Engineer: The target is the mitochondrial Cx9C motif-containing protein 4 from Agaricomycetes incertae sedis: MSQGTPKPSEPPCQAEACALQACLNKNTYSPDKCDQHLRKLYKCCQSMYDSTDGKGESTACPMQSVVLRWLKTHGESP

The starting antibody Fv, with heavy (HC) and light (LC) chains each numbered sequentially, is: VH: EVQLVESGGGLVQPGGSLRLSCAASGFNILGYEINWVRQAPGKGLEWVSYIFLFFDLIYYADSVKGRFTISRDNAKNSLYLQMNSLRAEDTAVYYCARGSNGDDDEMRLRHWGQGTLVTVSS VL: DIQLTQSPSSLSASVGDRVTITCQASQDIRDDFNWYQQKPGKAPKLLIYDASKLNTGVPSRFSGSGSGTDFTFTISSLQPEDIATYYCQQDGNPPRGTFGGGTKVEIK

Backbone model:
């Protein structure tokens, strides 16, 4: 990705983040219903971090430590 | 240095409302998971809410769902706990607390504020 | 929710004694377990995380052990400054972290 190419028109994982936010907006007191969206986002963020040796950034992704912790405890369900 | 300062506690009648503040310094509150934990006088610790402002991802304990809500002011690096329909059992010292970034998780609470006392009494 | 049963609720011991506090979880939570110390009028302080790892600056007389459902916290040689209430906490079902009922430790 970083081999001199222009950056994409939107941050990595932005679509997944938007889907999560939409789910959370509909489920203020039941965020557990949005776990599938959070898993998709965090798998996307982890893929970005893996492909950039942890140096990549996206406004859609929290720090890698938060992503790794959540994925560790909420399974590796594809 | 990481600091968390709670404020807004006081005396309120049952059914009343109160807004607590948690002001952060030494870190950007958007990037860290914050928890409200309360302690009734002479009693143990009770988890109240988990907040990750990065997504506005917020979980509430069953005892406060529907009555307590979280909001934020990014310019002040602060979050707020709006408490409505207060009951005597909500009387407690309220702490906001944060885990470390890095190899820590959100429930490993290394940084705590000093707490703010809420008294709900008729 | 995961329930924690912390025992005993209080204890008295002499300076130099070995103190043991236990906590049992209602389901297997691996080593996702923490211990806190709270002195009167102060906020809690993290002592032990991941069941057995000492937080930075915590004296080596404090230790923790266990995994699964049974966890133990030990003070190898009680000191006067260890008078406090100790709380266990699970984080095996984040973001929901529940605390045990606490153990008040006093010097007799």
């Amino acid at each position: 990705m970083s081999q001199g190419t222009p950056k994409p028109s939107e941050p990595p994982c932005q679509a997944e983040a938007c889907a999560l936010q939409a789910c959370l907006n509909k489920n203020t007191y039941s965020p557990d219903k949005c776990d599938q969206h959070l898993r998709k986002l965090y798998k996307c963020c982890q893929s970005m971090y893996d492909s950039t040796d942890g140096k990549g950034e996206s406004t859609a992704c929290p720090m890698q430590s938060v992503v790794l912790r959540w994925l560790k405890t909420h399974g590796e369900s594809p | 240095e990481v600091q968390l300062v709670e404020s807004g506690g006081g005396l309120v009648q049952p059914g009343g409302s109160l807004r607590l503040s948690c002001a952060a310094s030494g870190f950007n509150i958007l990037g860290y998971e914050i928890n409200w934990v309360r302690q009734a006088p002479g009693k143990g610790l009770e988890w109240v809410s988990y907040i990750f402002l990065f997504f506005d991802l917020i979980y509430y304990a069953d005892s406060v769902k529907g009555r307590f809500t979280i909001s934020r002011d990014n310019a002040k690096n602060s979050l707020y706990l709006q408490m409505n329909s207060l009951r005597a059992e909500d009387t407690a010292v309220y702490y906001c607390a944060r885990g470390s970034n890095g190899d820590d998780d959100e429930m490993r609470l290394r940084h705590w504020g000093q707490g703010t006392l809420v008294t709900v009494s008729s | 929710d995961i329930q924690l049963t912390q025992s005993p609720s209080s204890l008295s011991a002499s300076v130099g004694d070995r103190v043991t506090i236990t906590c049992q979880a209602s389901q297997d939570i691996r080593d996702d377990f923490n211990w806190y110390q709270q002195k009167p009028g102060k906020a809690p302080k993290l002592l032990i995380y991941d069941a057995s790892k000492l937080n930075t600056g915590v004296p080596s007389r404090f230790s923790g052990s266990g995994s699964g459902t049974d966890f133990t916290f030990t003070i190898s040689s009680l000191q006067p400054e260890d008078i406090a209430t100790y709380y266990c906490q699970q984080d095996g079902n984040p973001p929901r972290g529940t605390f045990g009922g606490g153990t008040k430790v006093e010097i007799k």

Where does it sit?

Analyst: On a mostly helical surface. HC CDR-H2 covers a hydrophobic patch including target Leu20, Leu24, Tyr42, Pro62 and Val66. CDR-H3 meets target Met63 and Ser65, while CDR-L3 reaches target Asp32, Thr73 and His74. All structures and outcomes here are predictions, untested by experiment.

Engineer: What happens with HC Phe52 to Tyr and Leu57 to Ile, both in CDR-H2?

Analyst: The mutant ranks worse, with no reliable pose. HC Phe52 rests on target Pro62 and Val66, and HC Leu57 on target Leu24. This greasy patch may resist an added hydroxyl or shifted branch.

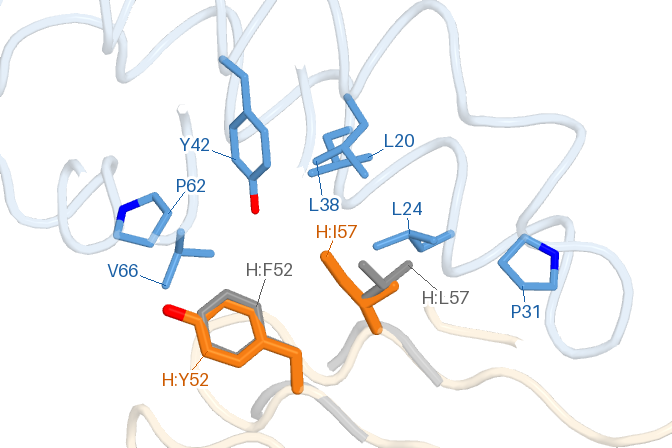
HC Phe52 to Tyr and Leu57 to Ile, old side chains gray and new orange, with target Leu24, Pro62 and Val66 in blue. Here and below, any dashes link polar atoms that lie close in one sampled model; the discussion ignores those that don't recur across predictions.

Engineer: HC Phe55 to Lys and Leu57 to Lys, with LC Asp32 to Gln?

Analyst: Strongly disfavored by the calculation, and again without a dependable pose. HC Phe55 normally nestles against target Leu20, Leu41, Tyr42 and Pro62, where burying charge is probably costly. LC Asp32 only grazes target Thr73.

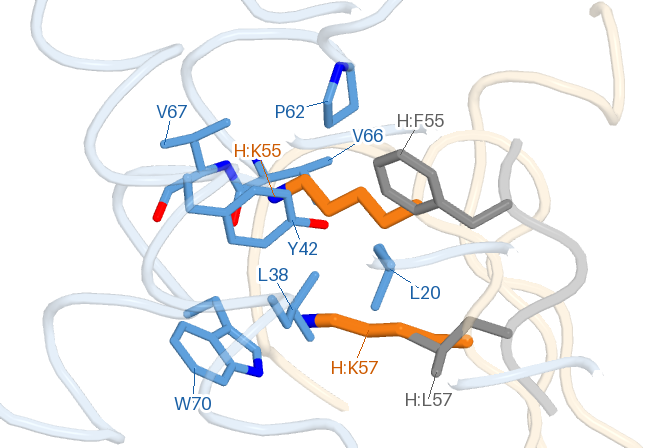
HC Phe55 to Lys and Leu57 to Lys, overlaid on the baseline pose near target Leu20, Leu38 and Tyr42.

Engineer: HC Asp105 to Ser in CDR-H3, with LC Arg96 to Tyr in CDR-L3?

Analyst: Computed binding goes up sharply, making this the baseline. At LC 96, a salt bridge to target Asp32 becomes a hydrogen bond plus packing. HC Ser105 now brushes target Arg69, which gains a backbone hydrogen bond with HC Asp104 and a salt bridge with HC Glu106. Either mutation could be responsible.

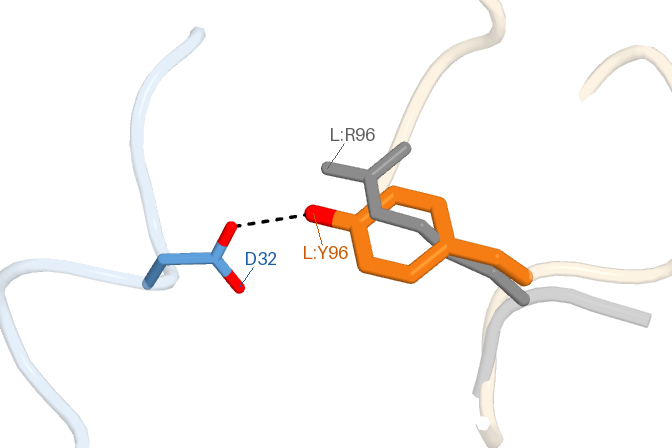
LC Arg96 to Tyr beside target Asp32.

Engineer: HC Ser105 to Arg and LC Tyr96 to Trp?

Analyst: That ranks worse. HC Arg105 packs against target Arg69 but brings positive charge near target Lys72. LC Trp96, lacking the hydroxyl, loses hold of target Asp32.

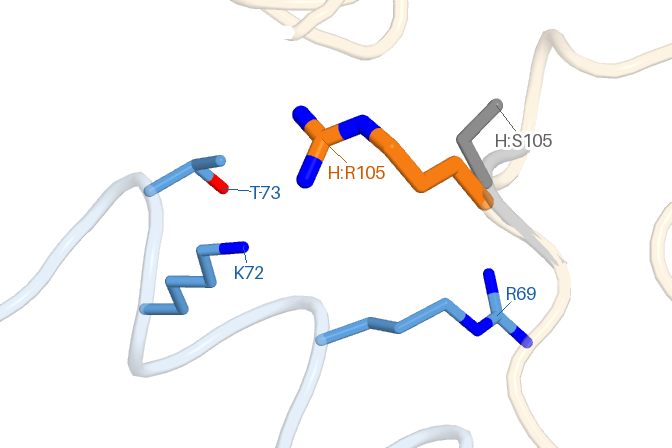
HC Ser105 to Arg near target Arg69, Lys72 and Thr73.

Engineer: HC Asp56 to Thr, Asp103 to Asn and Ser105 to Thr?

Analyst: Computed binding drops steeply. HC Thr105 gains contacts with target Ser65 and Arg69, but HC Asp104 loses its hydrogen bond to that arginine, and framework HC Lys65 leaves target Tyr29. HC positions 56 and 103 make little contact before or after, so the size of the drop is unexplained.

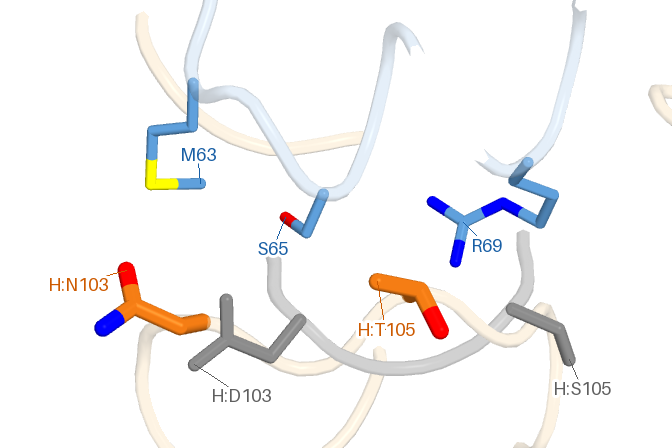
HC Ser105 to Thr and Asp103 to Asn near target Met63, Ser65 and Arg69, with the old binder overlaid on the new pose.

Engineer: HC Gly102 to Ser, Asp103 to Asn and Glu106 to Ser, all in CDR-H3?

Analyst: The calculation disfavors them. HC Ser102 adds a backbone hydrogen bond to target Ser65, and LC Asp32 pairs with target Lys72. Losing the HC Glu106 salt bridge to target Arg69 and the LC Tyr96 hydrogen bond may outweigh those gains.

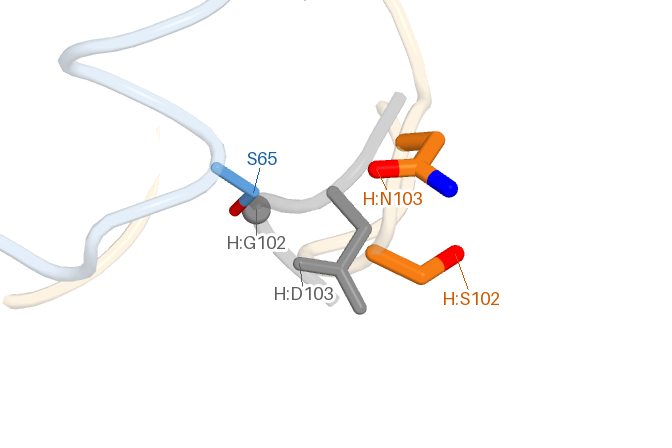
HC Gly102 to Ser and Asp103 to Asn by target Ser65, with the old binder overlaid on the new pose.

Engineer: HC Gly99 to Val and LC Pro94 to His?

Analyst: This mutant ranks better and becomes the baseline. LC His94 keeps the backbone hydrogen bond to target His74 and adds packing on target Arg69, Trp70 and Thr73, plausibly through its larger ring. HC Val99 just reaches target Arg69. HC Asp104 and Glu106 give up their bonds to that arginine, while HC Asn101 bonds to target Ser65 and LC Asp31 pairs with target Lys72.

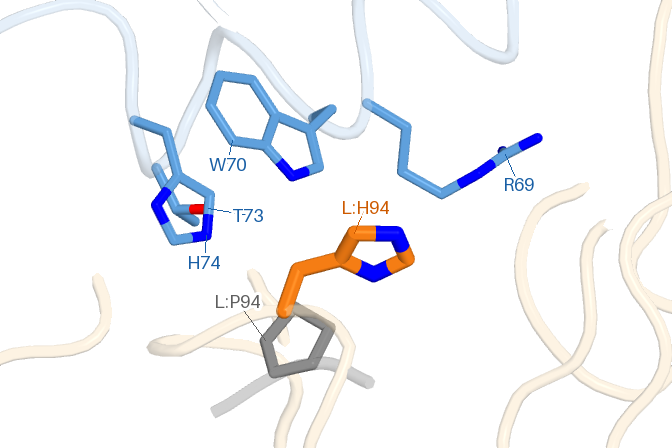
LC Pro94 to His among target Arg69, Trp70, Thr73 and His74.

Engineer: HC Phe54 to Leu, Leu57 to Ile and Ser100 to Gln?

Analyst: It ranks far worse. HC Phe54 spans target Ala60, Cys61 and Pro62, whereas leucine reaches only the proline. HC Ile57 keeps target Leu38 but loses Leu24, and HC Gln100 drops a backbone hydrogen bond to target Arg69.

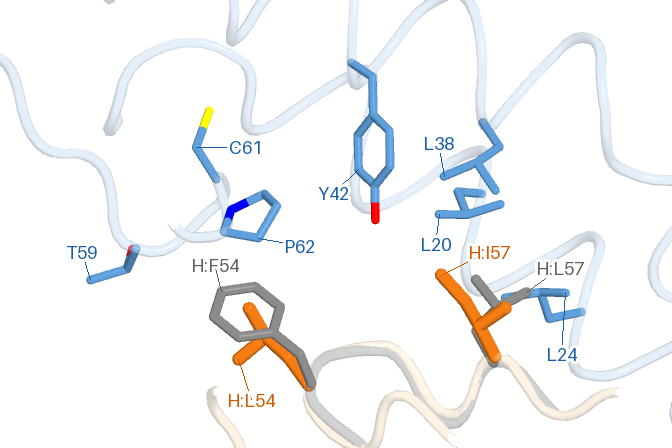
HC Phe54 to Leu and Leu57 to Ile near target Leu24, Leu38, Cys61 and Pro62.

Engineer: HC Phe55 to Leu and Tyr59 to Asn?

Analyst: Computed binding falls a long way, and no trustworthy pose emerges. Leucine is still hydrophobic, so removing the HC Tyr59 ring from target Pro31 may matter, but the effects cannot be separated.

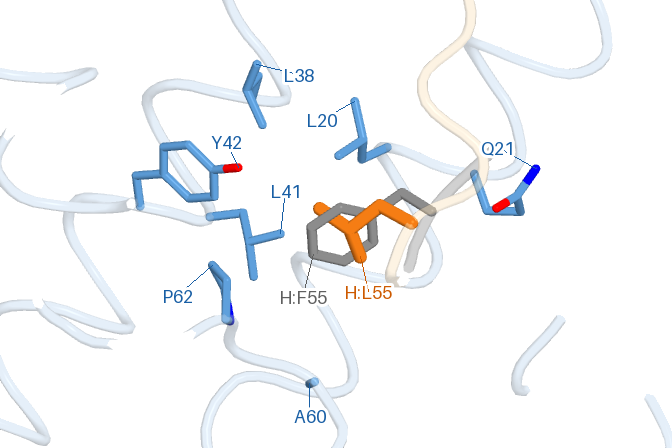
HC Phe55 to Leu near target Leu20, Leu41, Tyr42 and Pro62.

Engineer: HC Glu33 to Leu, Phe52 to Val and Glu106 to Asn?

Analyst: Heavily disfavored, with the pose left uncertain. In the baseline, HC Glu33 of CDR-H1 forms a salt bridge with target Arg69, which HC Glu106 hardly touches. Leucine cannot replace that charge, and valine probably covers less of target Pro62 and Val66.

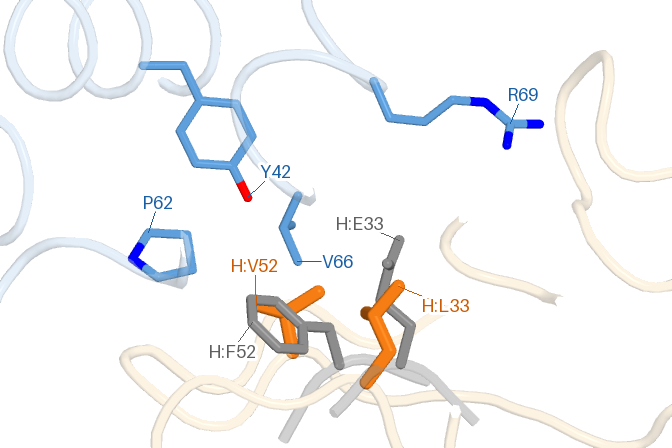
HC Phe52 to Val and Glu33 to Leu near target Pro62, Val66 and Arg69.

Engineer: LC Arg30 to Glu, Asp31 to Tyr and Gly92 to Ser?

Analyst: Computed binding goes down. In CDR-L1, Tyr31 forfeits the salt bridge to target Lys72, and Glu30 makes no lasting contact to compensate. LC Ser92 only skims target Thr73, as the glycine does.

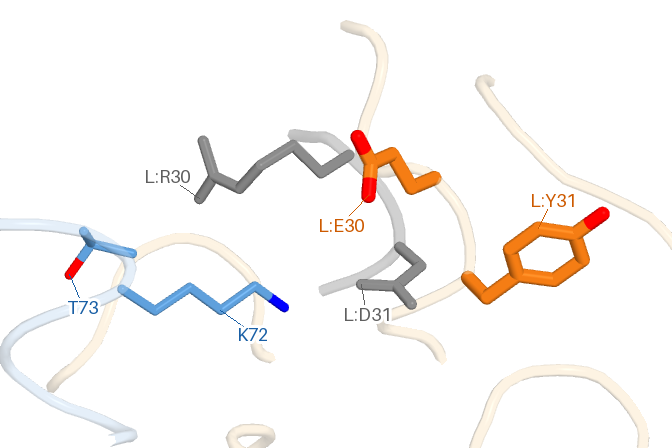
LC Arg30 to Glu and Asp31 to Tyr near target Lys72 and Thr73.

Engineer: HC Leu57 to Ala and Asn101 to Ser, with LC Tyr96 to His?

Analyst: The mutant ranks much worse and has no credible pose. Each side chain shrinks, perhaps falling short of its target partners: Leu24 and Leu38 for HC 57, Met63, Ser65 and Arg69 for HC 101, and Asp32 for LC 96.

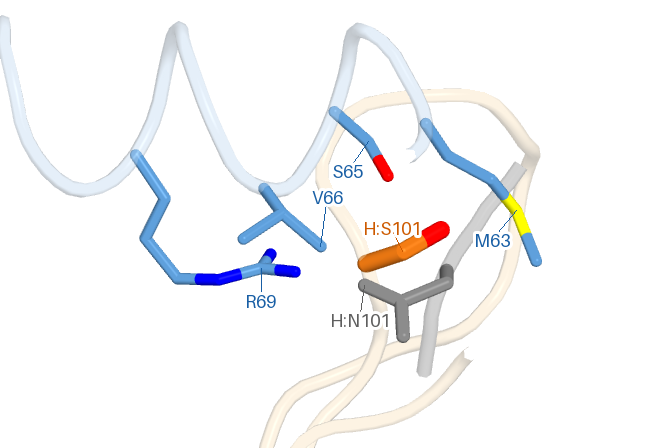
HC Asn101 to Ser, overlaid on the baseline pose near target Met63, Ser65 and Arg69.

Engineer: HC Glu33 to Tyr and Glu106 to Ile?

Analyst: The calculation strongly disfavors the pair. HC Tyr33 hydrogen-bonds to target Tyr42 but sacrifices the salt bridge to target Arg69, and HC Ile106 has no steady partner. Nearby packing on target Pro62 and Met63 also thins.

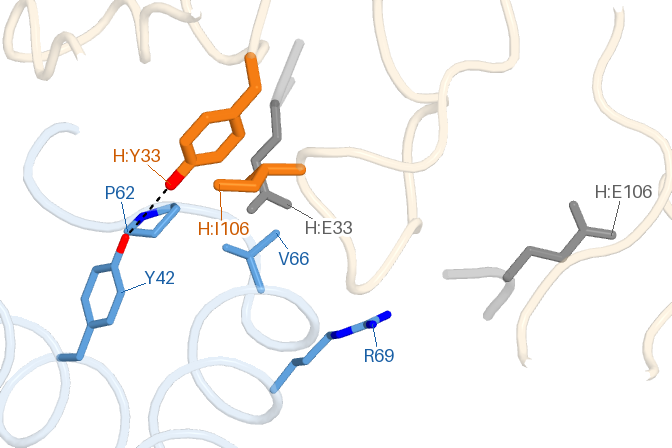
HC Glu33 to Tyr and Glu106 to Ile near target Tyr42, Val66 and Arg69.

Engineer: HC Gly31 to His, Phe55 to Ile and Asp56 to Asn?

Analyst: These are favored by the calculation and carry forward as the baseline. HC Ile55 keeps target Leu20 and Tyr42, releases Leu41 and Pro62, and adds a backbone hydrogen bond to target Gln21. HC Asn56 also bonds to Gln21, so polar anchoring may repay the lost packing. HC 31 remains in faint contact with target Met63.

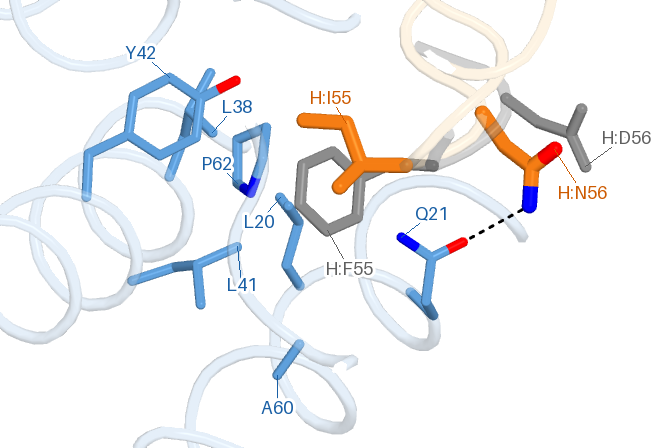
HC Phe55 to Ile and Asp56 to Asn near target Leu20, Gln21 and Tyr42.

Engineer: HC Phe54 to Val and Gly102 to Ala, with LC Arg30 to Asp?

Analyst: It ranks far worse, although LC Asp30 gains a salt bridge to target Lys72. HC Val54 touches target Thr59 instead of Ala60, Cys61 and Pro62, and HC Ala102 loses a slight contact with target Ser65.

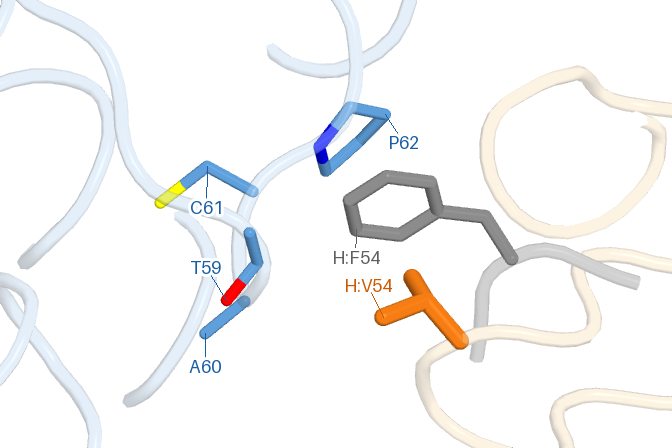
HC Phe54 to Val beside target Thr59, Ala60, Cys61 and Pro62.

Engineer: LC Arg30 to Thr and Tyr96 to Asn?

Analyst: Computed binding declines. LC Arg30 is only a marginal contact, so the likelier cause is LC Asn96 losing the hydrogen bond to target Asp32. LC His94 also slips off target Trp70.

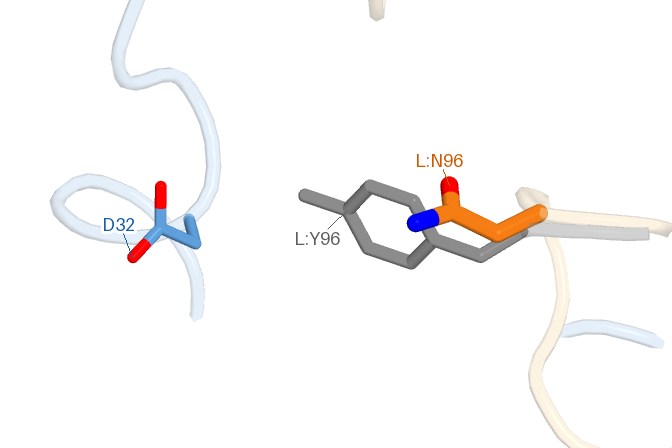
LC Tyr96 to Asn near target Asp32.

Engineer: HC Glu33 to Ile and Phe54 to Trp?

Analyst: That is strongly disfavored. HC Trp54 packs along the target loop and hydrogen-bonds to the backbone of Thr59 and Cys61. HC Ile33, however, keeps target Val66 while losing the Arg69 salt bridge, which may mask any benefit from tryptophan.

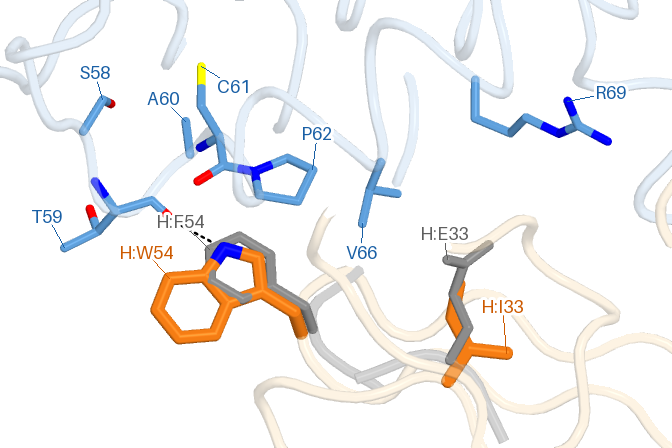
HC Phe54 to Trp and Glu33 to Ile near target Thr59, Cys61, Pro62, Val66 and Arg69.

Engineer: Which design comes out best?

Analyst: The baseline carrying HC His31, Ile55, Asn56, Val99 and Ser105 with LC His94 and Tyr96. It ranks far better than the start, with a confidently predicted interface: VH: EVQLVESGGGLVQPGGSLRLSCAASGFNILHYEINWVRQAPGKGLEWVSYIFLFINLIYYADSVKGRFTISRDNAKNSLYLQMNSLRAEDTAVYYCARVSNGDDSEMRLRHWGQGTLVTVSS VL: DIQLTQSPSSLSASVGDRVTITCQASQDIRDDFNWYQQKPGKAPKLLIYDASKLNTGVPSRFSGSGSGTDFTFTISSLQPEDIATYYCQQDGNHPYGTFGGGTKVEIK

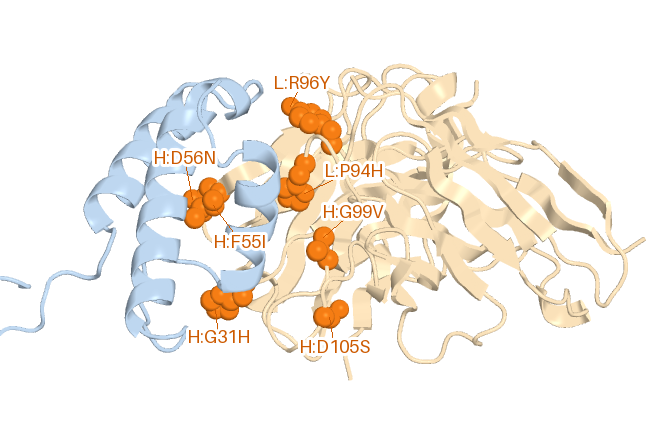
The final complex, target pale blue and binder pale orange, with side chains that differ from the start as orange spheres.

Engineer: So what does this target want?

Analyst: The predictions favor a hydrophobic CDR-H2: HC Phe52 and Phe54 around target Pro62, Ile55 against target Leu20 and Tyr42, Leu57 on target Leu24 and Leu38, and Tyr59 on target Pro31. Around it they favor matched polar partners: HC Glu33 for target Arg69, LC Asp31 and Asp32 for target Lys72, HC Asn56 for target Gln21, HC Asn101 for target Ser65, and LC Tyr96 for target Asp32. LC His94 supplies a ring against target Trp70.

They disfavor burying charge in the hydrophobic patch, shrinking HC 52, 54 or 57, removing the HC 33 acid, and placing arginine at HC 105 near target Lys72. Since mutations always come in groups, each individual preference is an inference.